# Mutating a minibinder against a plant peptidyl-prolyl isomerase

The target is a peptidyl-prolyl cis-trans isomerase from flowering plants (Mesangiospermae).

Target sequence: MPSSSSRSGAGGDKVKASHILIKHQESRRKFSWKDPEGRVISNTTKEAAVSQLKSIREDIVSGKAKFQDIAATHSHCSSAKRGGDLGSFGKGQMQKPFEEATFALKVGEISDIVETESGVHIILRTA

Starting minibinder: QDPEIIEEMVRLLRSKGIKDAEIEALLREDVEEAGRLYERVKSLGDPRALEALEQLMARLDVAQ

The predicted pose of the binder on its target:
């Protein structure tokens, strides 16, 4: 009978993740370090953002590009300055589709396209 | 959201002379004002201030 108590370490589930975010004309926040006037973002359809991010995901999964390098150059999120790293977070902190996708990943796994009010993401779980 | 991290970043920005109205405009999704704030913080030449702003902006993009 395993006696590992259900109460150990229960500071709750925490994950570490990095992401690449492509914003589009429907994004809640159109400011980006990469597009400070929001002009490109405001003229990008969601479908175009998804298409760009699918191409990025394929390059990473096939080994043609590194996640962190693409994040630094293409992500609209300011975490681009740290290769997309968002650090550690638990449940209740992130937008729900982002949280659910991240907690469903194995460490080292990259998500499918995840849509939130902020834009479209791919997520790499790092811990 | 991440109230401890957000509050710490806001406190650091205030300590560098960023006005509450500038921070409020960032939180309200005012793109023009956010862009001006980003350029102003870059011009301070203070890497801790720039990092704090960038962390705050990253959290705003993913926090509920």

All structures and outcomes here are computed predictions, untested by experiment.

## A58L + V62L

Predicted affinity stays about the same. Both mutations put larger hydrophobic side chains on the binder's fourth helix. L58 trades the target's S78 for C77 and L86, while L62 keeps the target's L86 and M94 but exchanges F98 for H19. The gains and losses may simply balance, and the starting design stays.

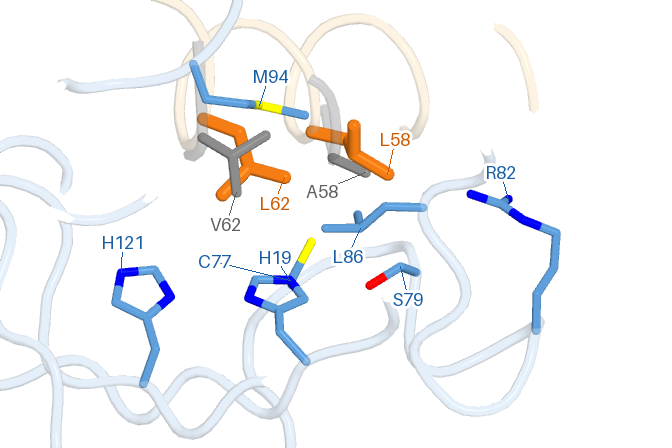
A58L and V62L near the target's H19, C77, L86 and M94, with old side chains gray, new ones orange and target residues blue. These views use one predicted model apiece and draw its polar contacts as dashes; only those that persist from model to model count as bonds in the text.

## V31S + Q55R

This mutant is more likely to bind, by the model. In the binder's third helix, V31 rested against the target's K30, F31 and E37. Serine keeps the first two contacts and adds a hydrogen bond to the K30 backbone, which valine's side chain cannot make.

In the fourth helix, R55 reaches the target's R82, where glutamine had no steady partner, though this brings two positive charges together. The serine bond is the easier explanation, but neither mutation is tested alone. Both carry forward.

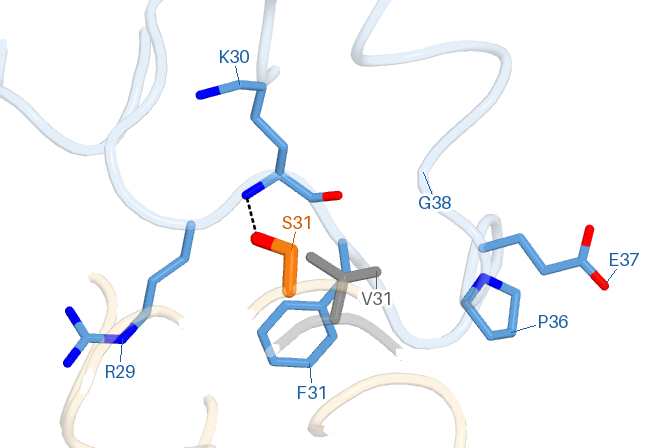
V31S beside the target's K30, F31 and E37.

## S31G + A63L

The predicted effect is neutral. Glycine gives up the serine's hydrogen bond to the target's K30. In the binder's tail, L63 leans on the target's Q93 and adds a backbone hydrogen bond to R28, which may compensate. Neither mutation is kept.

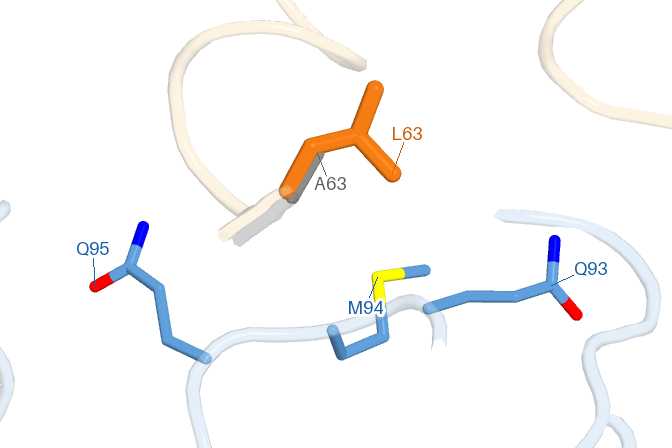
A63L alongside the target's Q93, M94 and Q95.

## A34F + E54D + L60F + V62A

Predicted affinity is far lower than for the best design so far. The binder's V62 sat in a hydrophobic pocket formed by the target's L86, M94 and F98, and the smaller alanine reaches only M94.

The other positions keep their main target partners: F34 still meets F31, D54 retains the salt bridge to K81, and F60 lies against R29. An underfilled pocket is a plausible cause, although four simultaneous mutations leave that uncertain.

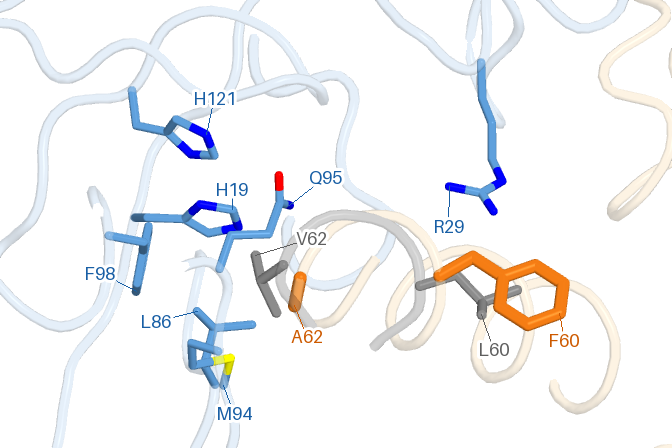
V62A and L60F with the target's R29, L86, M94 and F98.

## L27Q + Y38H + E54V + Q64L

The model finds this mutant much less likely to bind, and the binder shifts on the target. Valine at binder position 54 cannot form a salt bridge, and it leaves the target's S78 and K81 for F31, S32 and P36. The binder's H38 moves off the target's W33, and its Q27 has no steady contact.

At the binder's tip, L64 loses the hydrogen bonds to the target's Q93 and M94. The new arrangement apparently fails to replace what the old one offered.

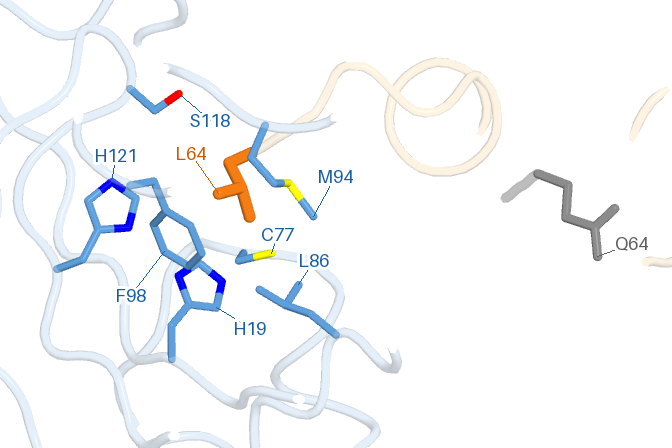
Q64L near the target's L86, M94 and F98, with the old binder laid onto the new pose.

## L12R + L27F

Here the predicted effect is positive, though the contacts do not explain it. Position 12, in the binder's first helix, has no steady contact with the target before or after. Position 27, in the second helix, only grazes the target's R29 as either leucine or phenylalanine. Both mutations join the best design so far.

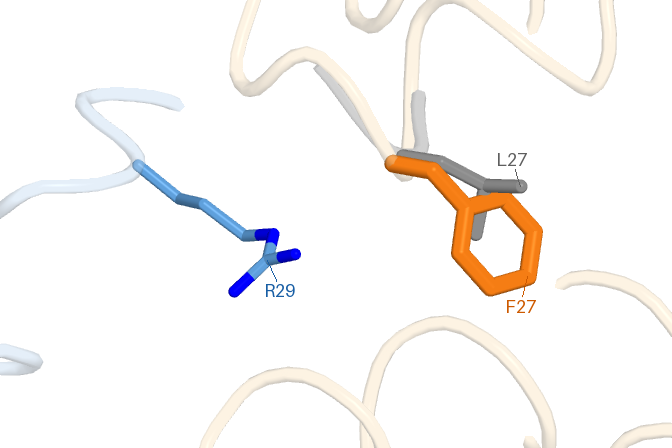
L27F next to the target's R29.

## F27D + E29Y + S31T + V62Y

Predicted affinity falls sharply. The binder's loop residue E29 made salt bridges with the target's R28 and R29, and tyrosine holds on to neither. The binder's T31 lacks the hydrogen bond to the target's K30, while D27 gains one from its backbone to the target's R29.

In the pocket, the binder's Y62 touches the target's L86 and M94 but misses F98. Its large, polar-tipped ring may fit poorly, but the damage cannot be assigned to one mutation.

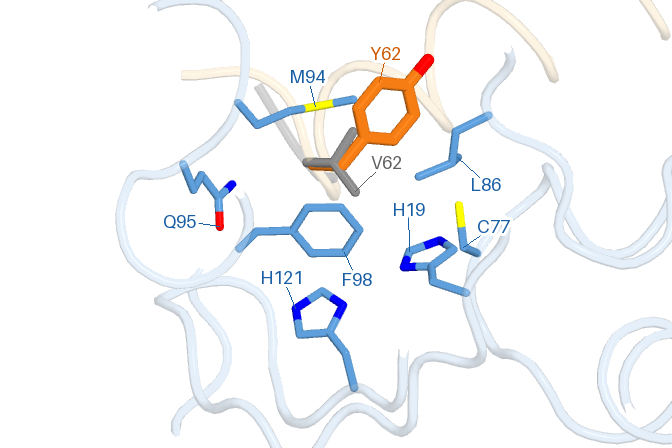
V62Y among the target's H19, L86, M94 and F98.

## D2T + V62Y + A63G + Q64V

The predicted effect is strongly negative. Again the binder's Y62 misses the target's F98. In the tail, G63 loses a backbone hydrogen bond to the target's Q95, and V64 cannot make glutamine's side-chain bond to the target's G92. Binder position 2 had little contact to lose.

Glycine's flexibility may loosen the tail, and tyrosine at 62 is now common to two large predicted losses.

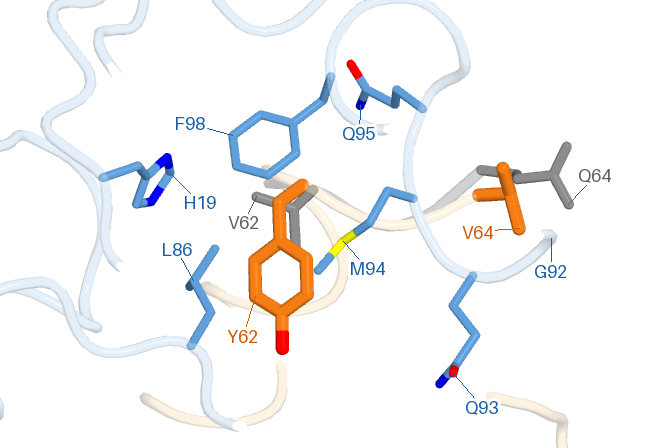
V62Y and Q64V with the target's G92, Q93, M94 and F98.

## S31P + V62A

By the model, this pair makes binding less likely. The binder's P31 stays against the target's K30 and F31 but has no hydroxyl to donate a hydrogen bond. Its A62 keeps the target's L86 and M94 but falls short of F98. Since the serine bond was lost without net cost in S31G + A63L, suspicion leans toward the alanine, though proline could also strain its helix.

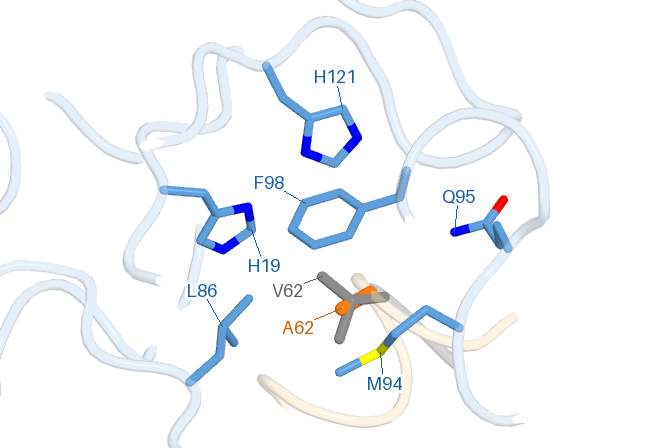
V62A facing the target's L86, M94 and F98.

## D2S + E29G + G45R + E54H

Predicted affinity is higher, even though salt bridges disappear. The binder's G29 gives up those to the target's R28 and R29. Its H54 still rests on the target's S78 and K81, without the charge pairing. Binder residue S2 only brushes the target, and R45 makes no steady contact.

The binder's F27 gains a backbone hydrogen bond to the target's R29, perhaps because glycine lets the nearby loop adjust. Otherwise the contacts offer little explanation, but they do show that salt bridges can be dispensable. All four mutations carry forward.

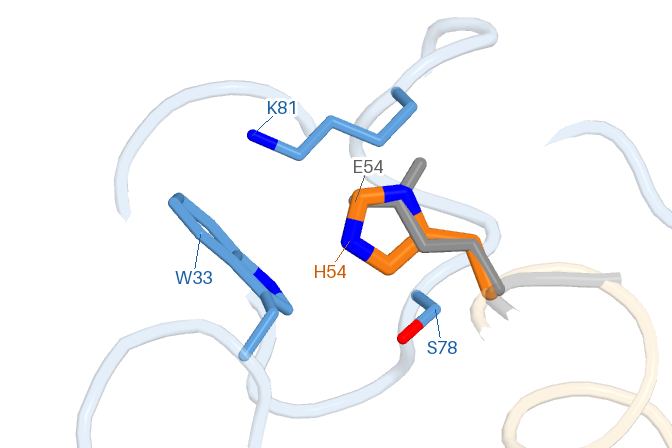
E54H near the target's W33, S78 and K81.

## Q1N + Q64D

This mutant is about as likely to bind as the best design so far, according to the model. The binder's D64 leaves the target's G92, Q93 and M94 to form salt bridges with R28 and R29. Meanwhile, the binder's N1 loses a hydrogen bond to the target's Q93, and V62 slips away from the target's F98. The exchange appears even, and the mutations are not kept.

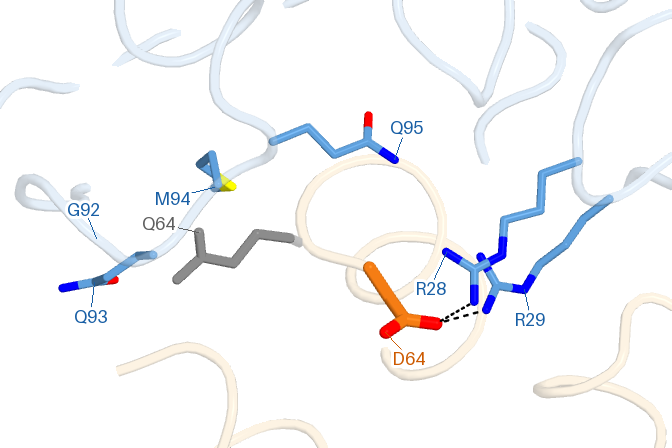
Q64D with the target's R28, R29 and G92 through Q95.

## L60Y + V62L

Predicted affinity is much lower. Locally, little looks amiss: the binder's Y60 still lies against the target's R29, and its L62 touches all three pocket residues plus the target's H19. Nearby, however, the binder's A58 loses the target's S78 and S79, and its R59 loses a hydrogen bond to the target's L86.

The bulkier pair may nudge the fourth helix out of place. V62L was tolerated alongside A58L in the starting design, so the trouble could lie with Y60 or with the combination.

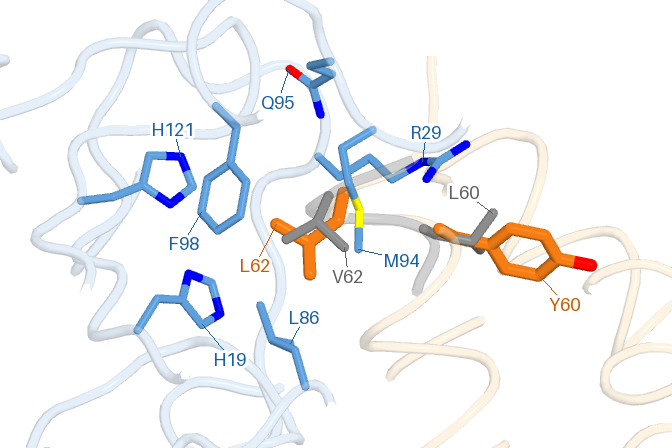
L60Y and V62L beside the target's H19, R29, L86, M94 and F98.

## A34I + G35K + D61L + Q64I

The model rates binding as far less likely and cannot place the binder with confidence, so only the old contacts offer clues. The binder's D61 formed a salt bridge with the target's K23, and its Q64 side chain bonded to the target's G92. Leucine and isoleucine can do neither.

The mutations at binder positions 34 and 35 also add bulk near the target's F31 and P36. Any of these changes could contribute.

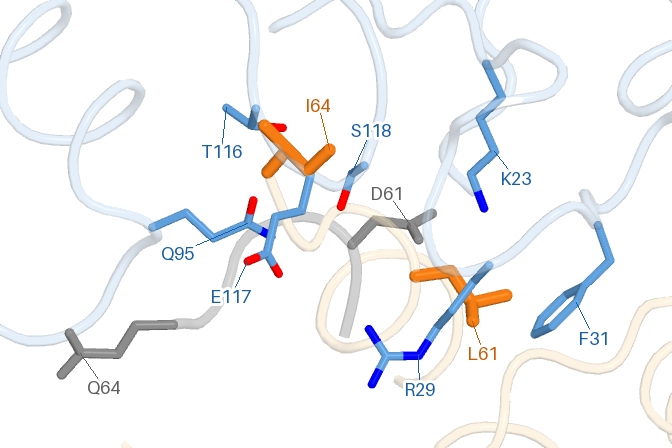
D61L and Q64I laid onto the earlier design's pose, near the target's K23, R29, Q95 and S118.

## E8R + G29E

The predicted effect is negative. Glutamate returns to binder position 29 and touches the target's R28, but its former salt bridges do not come back. R8, in the binder's first helix, has no steady target contact, and the binder's R59 loses its bond to the target's L86 backbone. The loop may prefer glycine, although an indirect effect of E8R is also possible.

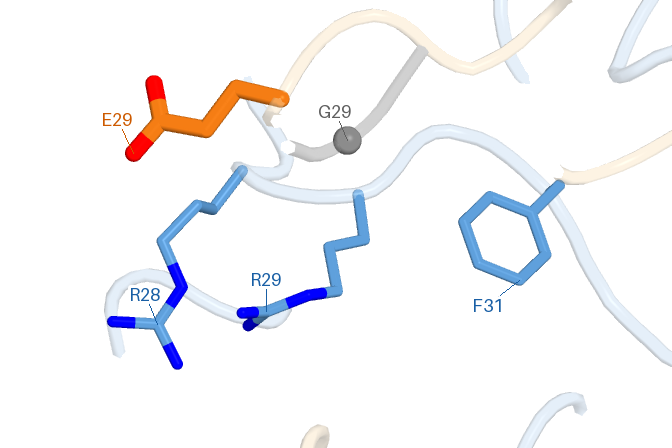
G29E near the target's R28, R29 and F31.

## S2T + Y38M

Predicted affinity is essentially unchanged. The binder's T2 gains hydrogen bonds to the target's Q93, while its M38 keeps the target's P36 and swaps W33 for F31 and S32. This target loop seems able to accept a flexible hydrophobic side chain in place of a ring. The best design so far stays as it is.

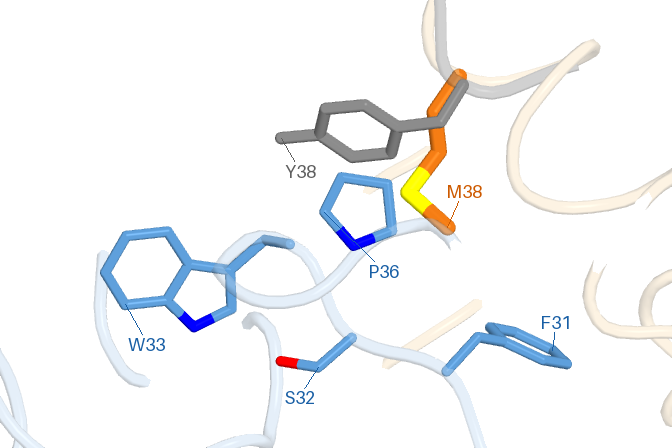
Y38M against the target's F31, S32, W33 and P36.

## S2R + L26D

Binding becomes much less likely in the model. L26, in the binder's second helix, rested on the target's F31. Aspartate keeps that contact but puts a charge against a nonpolar ring, where shedding water is probably costly. The binder's F27 and L60 also lose their backbone hydrogen bonds to the target's R29. Binder residue R2 makes no steady contact, so L26D is the likelier cause, though it is not tested alone.

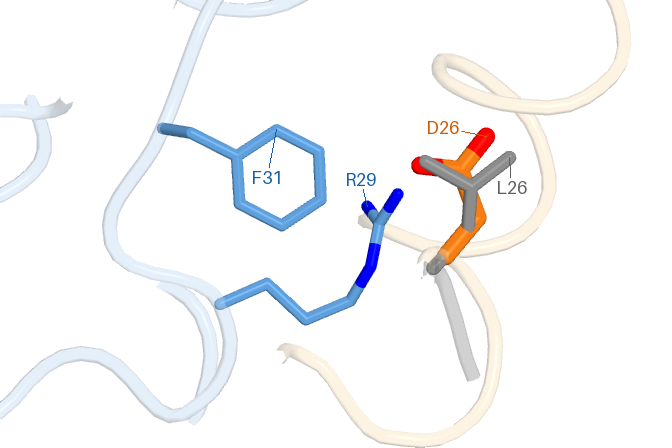
L26D beside the target's R29 and F31.

## What this target wants from a binder

The best design overall carries D2S + L12R + L27F + E29G + V31S + G45R + E54H + Q55R. Its predicted affinity is far higher than the starting design's, and its interface is modelled with confidence.

Final sequence: QSPEIIEEMVRRLRSKGIKDAEIEALFRGDSEEAGRLYERVKSLRDPRALEALHRLMARLDVAQ

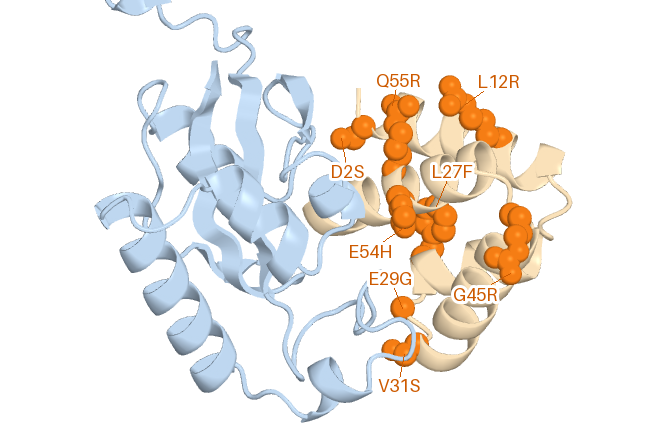
The final complex, with the target pale blue, the binder pale orange and side chains that differ from the start as orange spheres.

The predictions favor an interface built around the end of the binder's fourth helix and its tail. Position 62 does best with a compact hydrophobic side chain, valine, against the target's L86, M94 and F98. Beside it, aspartate at 61 pairs with the target's K23, and leucine at 60 lies on the target's R29. The backbone of binder residues 61 to 64 bonds to the target's Q93 and Q95, while glutamine at 64 reaches the target's G92.

A second patch covers the target's loop from R29 to P36. Here the model favors nonpolar surfaces at binder positions 26, 34 and 38, and a small hydrogen bond donor at 31. Salt bridges from binder positions 29 and 54 appear optional.

Because every mutant combines changes, the warnings are inferences. The predictions argue against alanine or tyrosine at binder position 62, enlarging 60 and 62 together, hydrophobic replacements at 61 or 64, and a negative charge at 26 against the target's F31.